User: Which surface of the target does this binder cover? The target is the Retrovirus-related Pol polyprotein from Elysia marginata, possibly just one domain of it.
Target sequence: MSYFDPSKPTDIIVDASPCGLGAILTQKGHVICYGSRALTQVESRYSQTEREMLAVVYGVEKFYMYLYGSKFTVTTDHKPLLGIVNSSKPCSTRFERWRLRLMPYEFNLGYSPGKLS
Starting binder, the first template: SEAEKIMKKIEYYIKKLKEINRTGKILSEKEARELVKNIIELMLAGRRLSAKSKDKKEAKYRMNRLKEIAKLLPKNPKLFFAYLKELQ

Structure prediction before any mutation:
């Protein structure tokens, strides 16, 4: 694992499965740290898109000490999420509340098909 | 108009949060909770108004000002904790 360097571009890679959330903090392809947690019983019944959005919220908040105050990139393998995160259109109360939790941060959301790159 | 009333509230809360952050004013739990609830209601109303707006420049400006509110919250830990808790 590598040490965090504030002068380098920062990326997080997020993933969701039916049972858990994962996030990896990277710089220039080197892993700085990672986190995971199990979904609660309620969260396990969310849609795939909801779980992937929750993974973004989880990853950003997990690594806030590295991420707040600078611009970073979040990478997902769930392409529909790009439309939801970047849209100003009304959506469910759950998504709106997650958008508000992310609002203090500056990031681009990117898509990478297949397994986490 | 509704847009004017919302923009006045947005600017009011930007000024209020900047003053709280500048002075280091200590808020009670009740004060923090009330301020946060009002801010969340305003942010939801402002986002809904912007989604309906035909004036894209005005909507973008409003969203940027709402983001300014959001960026001011983490500078006061009690307010930020209340904000995250209310949004859970």
């Amino acid at each position: 694992m590598s040490y965090f360097d504030p002068s380098k571009p920062t990326d997080i890679i997020v993933d969701a499965s039916p049972c858990g959330l994962g996030a990896i903090l990277t710089q220039k392809g080197h892993v700085i740290c990672y986190g995971s947690r199990a979904l609660t019983q309620v969260e396990s019944r969310y849609s795939q898109t909801e779980r992937e959005m929750l993974a973004v919220v989880y990853g950003v908040e997990k690594f806030y000490m590295y991420l707040y105050g600078s611009k970073f990139t979040v990478t997902t393998d769930h392409k529909p999420l790009l439309g939801i995160v970047n849209s100003s259109k009304p959506c469910s109360t759950r998504f709106e509340r997650w958008r508000l939790r992310l609002m203090p941060y500056e990031f681009n959301l990117g898509y990478s098909p297949g397994k986490l790159s | 108009s509704e847009a004017e009333k919302i923009m006045k509230k947005i600017e009011y809360y930007i000024k209020k949060l900047k003053e709280i952050n500048r002075t280091g004013k200590i808020l009670s739990e009740k004060e923090a909770r009330e301020l946060v609830k009002n801010i969340i209601e305003l942010m939801l109303a402002g986002r809904r108004l912007s989604a309906k707006s035909k004036d894209k420049k005005e909507a973008k400006y409003r969203m940027n000002r709402l983001k300014e509110i959001a960026k001011l919250l983490p500078k006061n830990p009690k307010l930020f904790f209340a904000y995250l808790k209310e949004l859970q």

Model: It covers a patch built from two stretches of the target. One is a helix with E61 and Y64, plus the nearby loop residue Y68. The other runs from E96 through R97, R99, L100, R101 and M103 into P104, Y105 and E106. The patch mixes greasy and aromatic side chains with arginines and two acidic spots, E96 and E106. The binder meets it with helices 2, 3 and 4. Its M43 and L44 pack on L100, R47 pairs with E96, K67 pairs with E106, and L87 lies over R97, L100 and R101. All structures and all changes in binding discussed here are computer predictions, not measurements.

User: First, M43R/L84H, on helices 2 and 4. May I ask whether this variant binds the target less or more avidly than the template?

Model: Far less avidly, by prediction, so the template stays. M43 packs on the target's L100 and M103, while L84 only grazes E61 and R101. With both replacements, the model finds no placement it trusts. Arginine puts a charge where a greasy side chain sat, a likely problem, but the pair can't be separated.

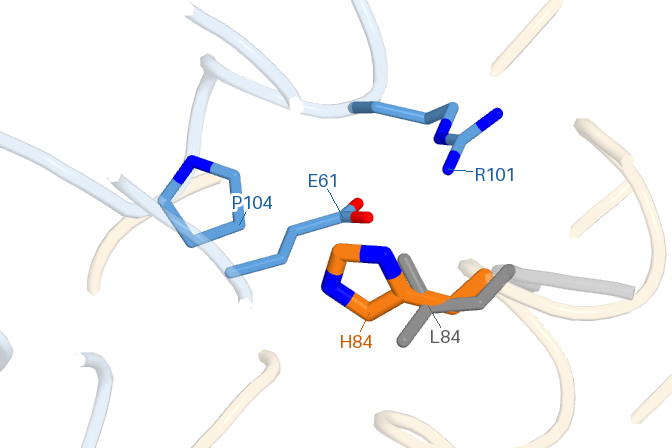
Close-up of L84H, with the old side chain gray, the new one orange, and the target's E61, R101 and P104 blue. In every panel, a dashed line is a polar contact in that particular model; the text follows the consensus of the predictions, so the two can differ.

User: Does K67R/L87V, on helices 3 and 4, make the association less stable?

Model: Yes, much less stable in the model, and the template is kept. K67's side chain hydrogen-bonds to the backbone of the target's M103 and Y105 and forms a salt bridge with E106. L87 packs on R97, L100 and R101. The variant has no reliable pose. Valine is smaller than leucine and may fill less space, though K67R changed too.

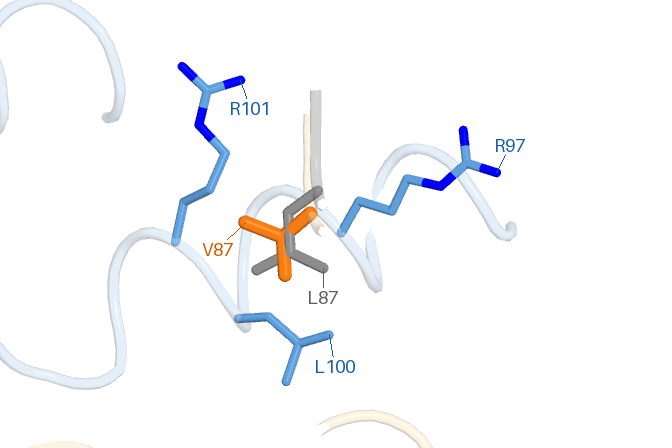
Close-up of L87V beside the target's R97, L100 and R101.

User: Choose one label for L44R/A70T, on helices 2 and 3: beneficial, detrimental, or neutral.

Model: Detrimental, strongly so in the prediction; the template is unchanged. L44 packs on the target's L100, and A70 on M103 and P104. The model can't place the variant with confidence. Both replacements bring polarity to greasy contacts, which probably hurts, but their shares are unknown.

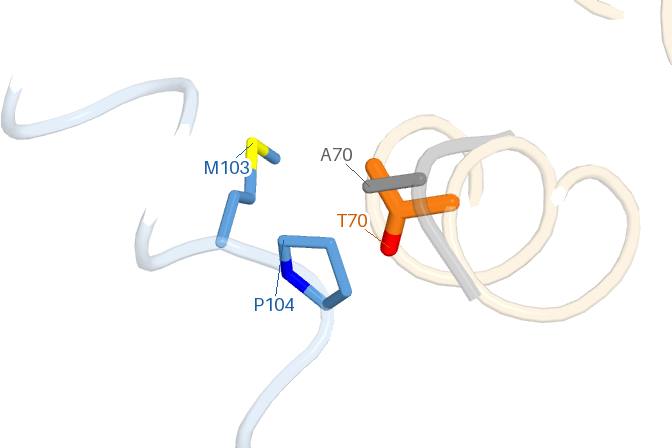
Close-up of A70T with the target's M103 and P104.

User: We are deciding which designs to keep. Should the E41D variant, changed on helix 2, bind worse than the template?

Model: No, it is expected to bind better, and it becomes the new template. Neither E41 nor D41 has a steady contact with the target. The replacement keeps the negative charge on a shorter side chain, and the contacts don't explain the gain.

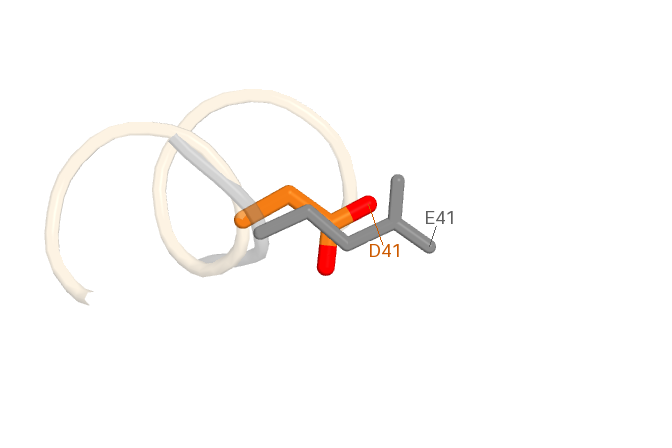
Close-up of E41D, where no target residue lies close enough to be drawn.

User: I'm planning to introduce L44Y/L87K, on helices 2 and 4. What happens to binding?

Model: Predicted binding drops sharply, so E41D remains the template. L44 packs on the target's L100, and L87 on R97, L100 and R101. No dependable pose emerges for the variant. Lysine would bring positive charge towards two arginines, a plausible source of repulsion, but L44Y may contribute as well.

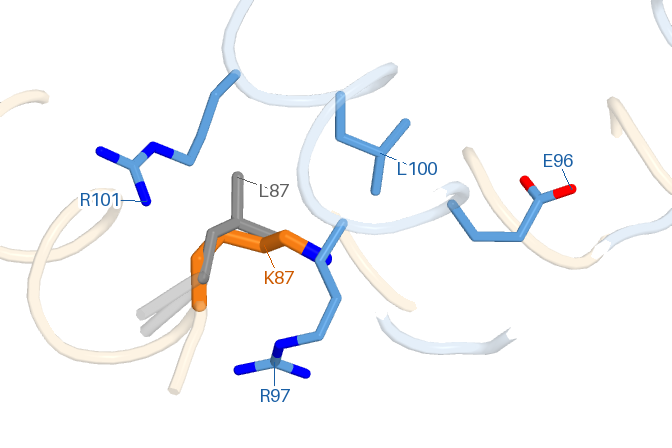
Close-up of L87K, the variant laid onto the earlier design's pose, with the target's E96, R97, L100 and R101.

User: Next is K67R/A70L, both on helix 3. Does this variant bind less or more avidly than the template?

Model: Far less avidly, according to the model, and it is not carried forward. K67 holds the backbone of the target's M103 and Y105 and pairs with E106; A70 packs on M103 and P104. The variant's placement is uncertain. Leucine is much bulkier than alanine and may crowd this spot, but the pair leaves that open.

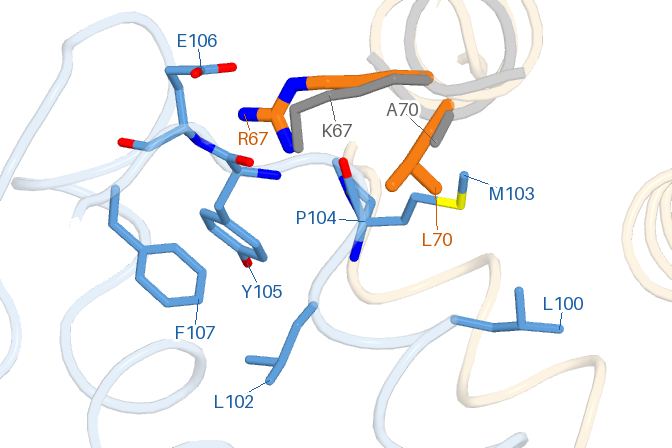
Close-up of K67R and A70L, the variant laid onto the earlier design's pose, with target residues from L100 to F107.

User: Does P74Y/L87F, on helices 3 and 4, make the association less stable?

Model: Yes, considerably less stable by prediction; the template stays. Y74 keeps P74's packing on the target's Y68 and P104 and adds Y105. F87 still packs on R97, L100 and R101. The listed contacts therefore don't account for the loss. Both new side chains are larger, so crowding is one possibility.

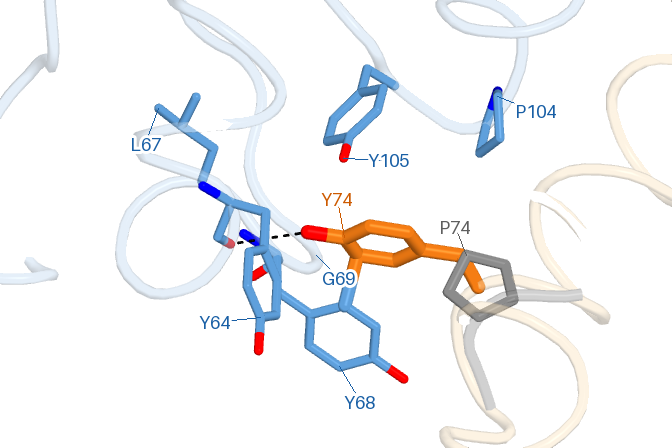
Close-up of P74Y near the target's Y64, Y68, P104 and Y105.

User: Choose one label for E86A, on helix 4.

Model: Neutral in the prediction, so the template doesn't change. E86 hydrogen-bonds to the target's R97 through its backbone, and A86 does the same. That probably explains why removing the acidic side chain costs little. Elsewhere, the binder's K67 gains packing on M103.

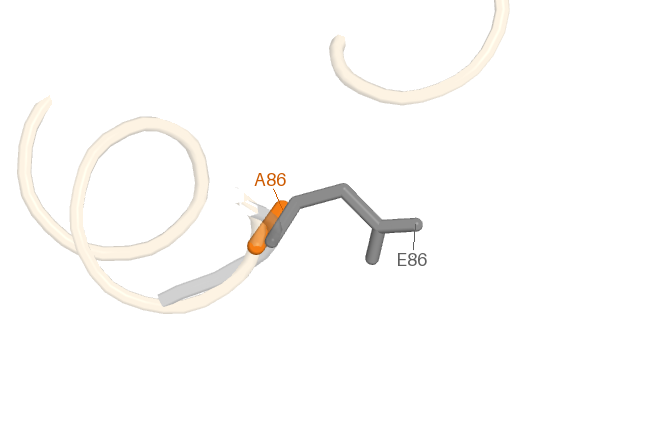
Close-up of E86A, with no target residue close enough to be drawn.

User: Should the M43L/E86A variant, changed on helices 2 and 4, bind worse than the template?

Model: No, it should bind better, the model says, and it becomes the new template. L43 keeps M43's packing on the target's L100 and M103, while A86 loses its steady contact with R97. E86A alone was neutral on this same template, so the gain points to M43L. Leucine is still greasy but less flexible than methionine, which may help.

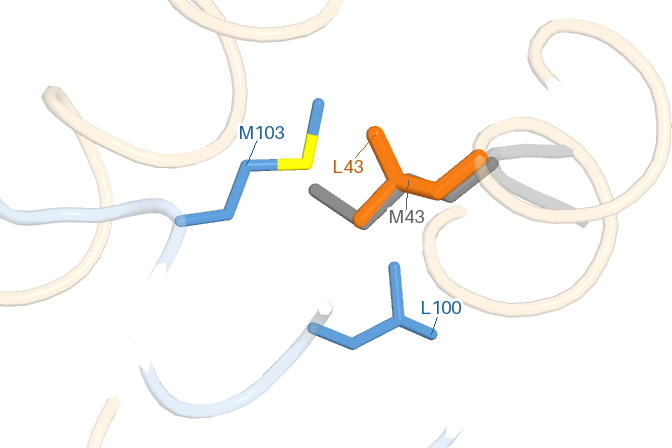
Close-up of M43L against the target's L100 and M103.

User: I'm planning to introduce P74T, on helix 3. What happens to binding?

Model: Binding is predicted to decrease, and the template stays. T74 still packs on the target's Y68 and P104 and gains a hydrogen bond to Y68. However, the binder's F80 no longer packs on Y64. The extra bond seemingly doesn't make up for swapping proline for a more polar residue.

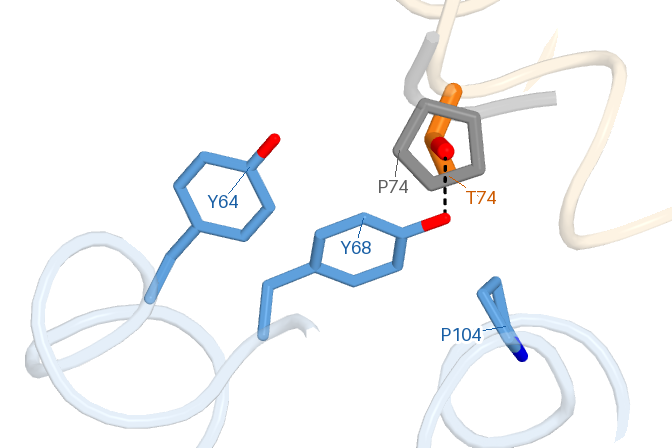
Close-up of P74T with the target's Y64, Y68 and P104.

User: Now S50G/L87F, on helices 2 and 4. Less or more avid than the template?

Model: Much less avid in the prediction; the template is retained. S50 only brushes the target's S88, and G50 has no steady contact. F87 packs on the same R97, L100 and R101 as L87. Around them, F80 gains P104, but K71 loses its backbone bond to Y68 and Y83 its packing on L100. The larger ring at 87 may disturb its neighbours, though glycine can also loosen a helix.

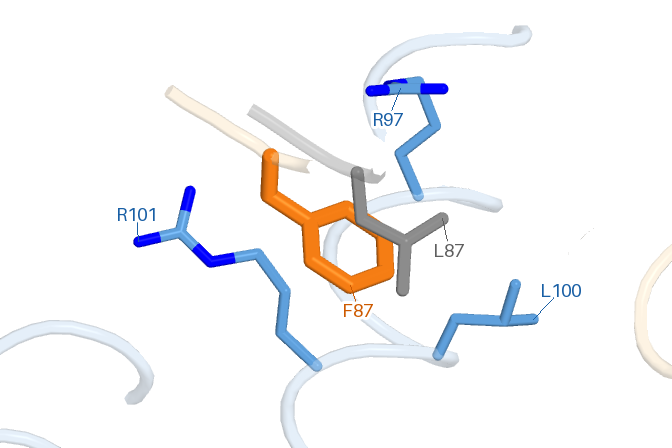
Close-up of L87F with the target's R97, L100 and R101.

User: Does L84Q/L87F, both on helix 4, make the association less stable?

Model: Yes, it is modelled as less stable, and the template holds. L84 lightly touches the target's E61 and R101; Q84 lightly touches Y64 and Y105 instead. F87 again keeps L87's contacts, while K71 loses Y68 and Y83 loses L100. Those two losses also accompanied L87F in the previous variant, so the ring is a suspect, not a proven cause. K67 and F80 gain packing on M103 and P104.

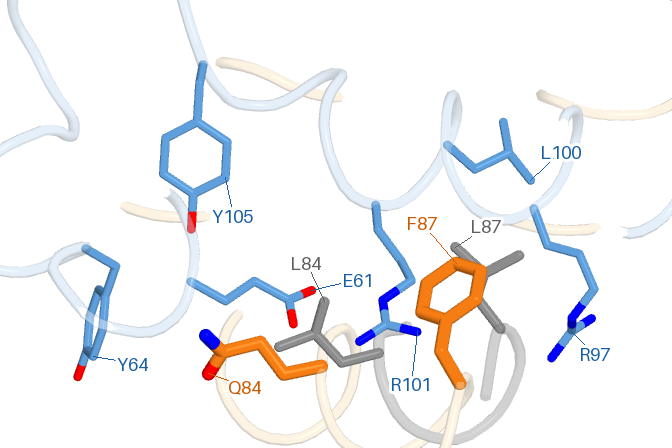
Close-up of L84Q and L87F near the target's E61, Y64, R97, L100, R101 and Y105.

User: Choose one label for K67R on its own, on helix 3.

Model: Neutral, by prediction; the template is unchanged. R67 loses the hydrogen bonds to the backbone of the target's M103 and Y105, but it packs on M103 and E106 and keeps the salt bridge with E106. Retaining the positive charge probably preserves most of the value here.

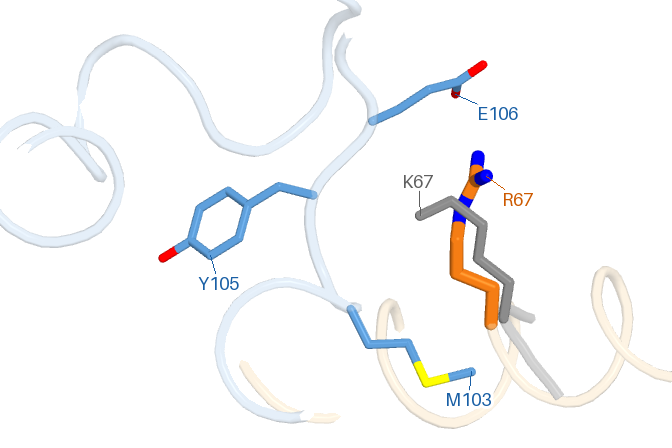
Close-up of K67R with the target's M103, Y105 and E106.

User: Should the L43I/F80Y variant, changed on helices 2 and 4, bind worse than the template?

Model: No, better is the expectation, and it becomes the new template. I43 keeps L43's packing on the target's M103 but not on L100. Y80 keeps F80's packing on Y64, adds Y105, and hydrogen-bonds to Y105. P74 and F81 also gain Y64, and L84 gains E61. In exchange, L44 loses L100, and K71 loses Y68 and E106. Tyrosine's added hydroxyl may help, but the two replacements weren't separated.

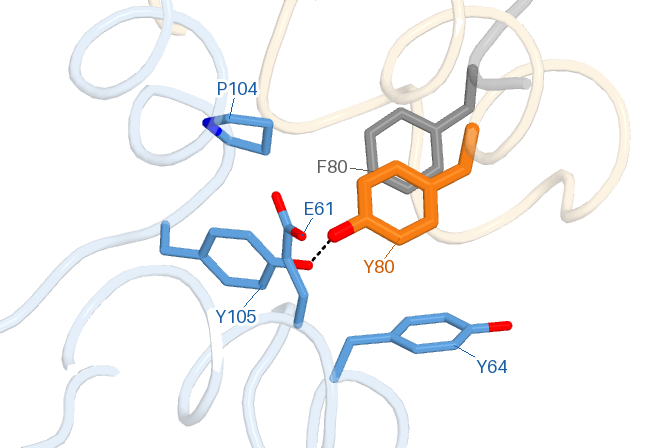
Close-up of F80Y beside the target's E61, Y64, P104 and Y105.

User: I'm planning to introduce M7S/K67R, on helices 1 and 3. What happens to binding?

Model: Predicted binding stays about level, so the template remains. Residue 7 has no steady target contact before or after. R67 keeps a side-chain hydrogen bond to the backbone of the target's Y105 but loses the one to M103 and the salt bridge with E106. The binder's K71 now pairs with E106, which may compensate.

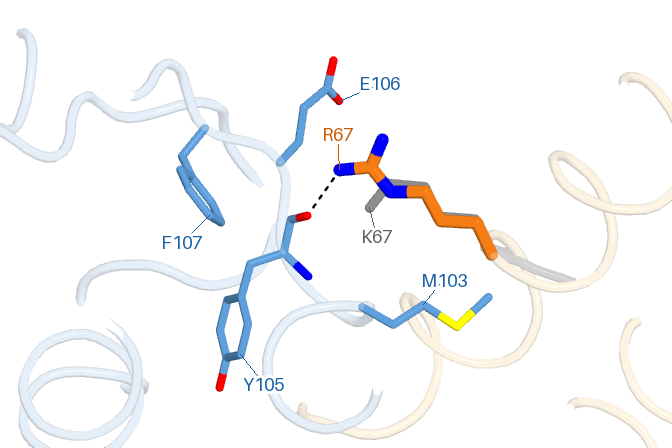
Close-up of K67R with the target's M103, Y105, E106 and F107.

User: How about K71R/Y80W, on helices 3 and 4: less or more avid than the template?

Model: Far less avid in the model, and it is dropped. R71 keeps K71's packing on the target's P104 and adds a backbone bond to Y68 and a salt bridge with E106. W80 packs on P104 but loses Y64, Y105 and the hydrogen bond to Y105. F81 and L84 also lose Y64 and E61. Tryptophan's bulk is the likelier trouble, though K71R isn't cleared.

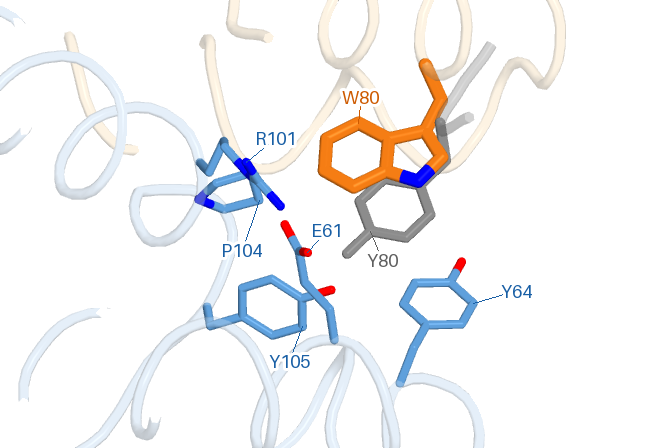
Close-up of Y80W with the target's E61, Y64, R101, P104 and Y105.

User: Does K75M, on helix 3, make the association less stable?

Model: No, stability is predicted to be about the same, and the template is kept. K75 packs on the target's Y68, while M75 only skims it. This contact at the edge seems to matter little, and so does the lysine's charge.

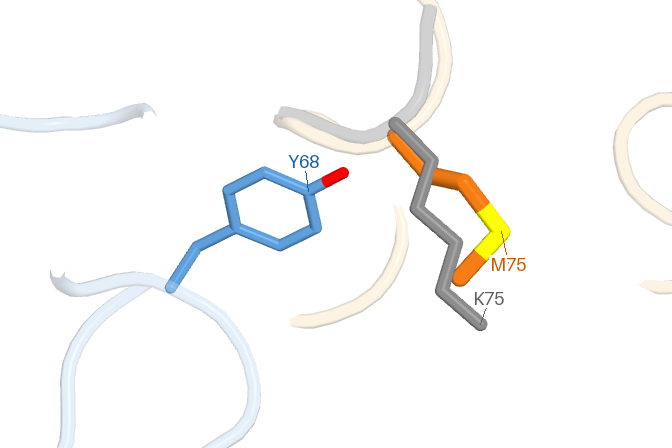
Close-up of K75M with the target's Y68.

User: Choose one label for F81A/L84F, both on helix 4.

Model: Detrimental in the prediction; the template stays. F81 packs on the target's Y64, and A81 has no steady contact. F84 still packs on E61, as L84 does. Y80 loses Y105, and Q88 trades its backbone bond to R97 for a hydrogen bond to R101. Losing the ring at 81 is a reasonable explanation, but the pair doesn't prove it.

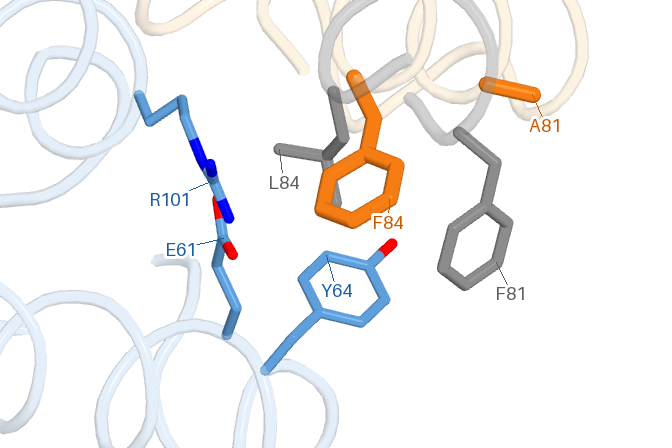
Close-up of L84F and F81A with the target's E61, Y64 and R101.

User: Should the P74D/L87A variant, changed on helices 3 and 4, bind worse than the template?

Model: Yes, far worse by prediction, so the template stands. P74 packs on the target's Y64, Y68 and P104; D74 instead packs on R97 and forms a salt bridge with it. L87 packs on L100 and R101, while A87 just grazes S88 and E96. The whole binder sits differently, so a new salt bridge evidently doesn't replace the greasy contacts.

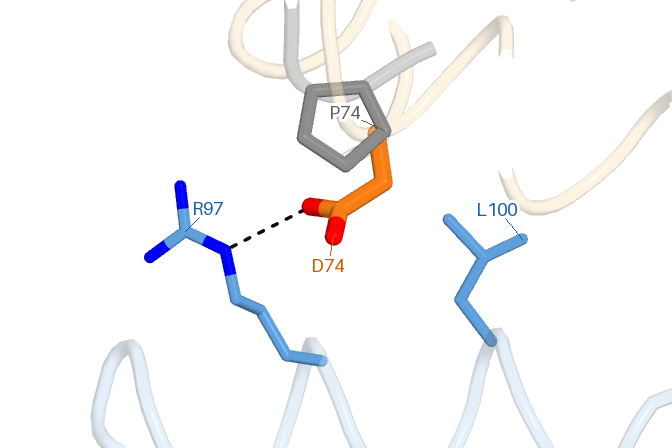
Close-up of P74D, the old binder laid onto the new pose, with the target's R97 and L100.

User: Which design comes out best overall?

Model: The best is the template carrying E41D, M43I, F80Y and E86A, predicted to bind far better than the starting binder.
Best binder: SEAEKIMKKIEYYIKKLKEINRTGKILSEKEARELVKNIIDLILAGRRLSAKSKDKKEAKYRMNRLKEIAKLLPKNPKLYFAYLKALQ

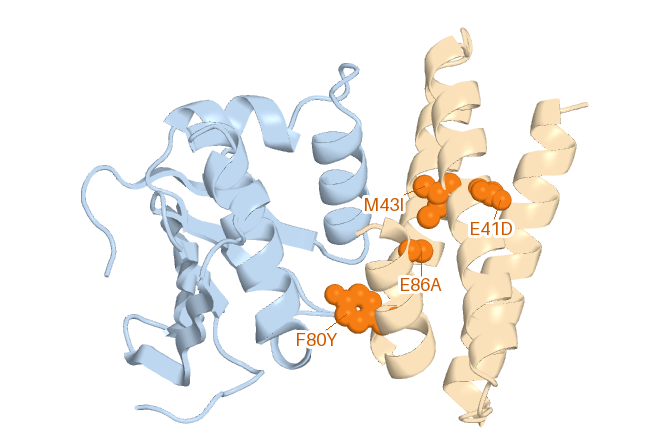
The whole final complex, target pale blue and binder pale orange, with the side chains that differ from the start as orange spheres.

User: So what does this target want from a binder?

Model: The predictions favor a greasy helical face with charges only at its edges. At 43, against the target's M103, leucine and isoleucine both appear in improved variants, while arginine appears in a failed one. At 70, small alanine suits M103 and P104; threonine and leucine each came with large losses, but always beside another replacement.

Proline at 74 looks valuable against Y64, Y68 and P104. Threonine alone weakens predicted binding, and tyrosine and aspartate appear in much weaker pairs. Leucine at 87 fits L100 and R101: valine, lysine, phenylalanine and alanine all accompany losses, though never alone. Leucine at 44 and 84 also looks worth keeping, with the same caution.

For Y64 and Y105, the model favors aromatic residues at 80 and 81. Tyrosine at 80 is part of a gain, tryptophan part of a large loss.

A positive charge at 67 suits E106, and lysine and arginine score alike there unless paired with changes at 70 or 87. R47 faces E96 and Y83 reaches L100, but neither was varied. Positions 75 and 86 tolerate change, and E41D helps for reasons the contacts don't show.

What to avoid, on these predictions, is charge or added polarity in the greasy center, extra bulk at 70 or 87, and trading packing for a single new polar bond.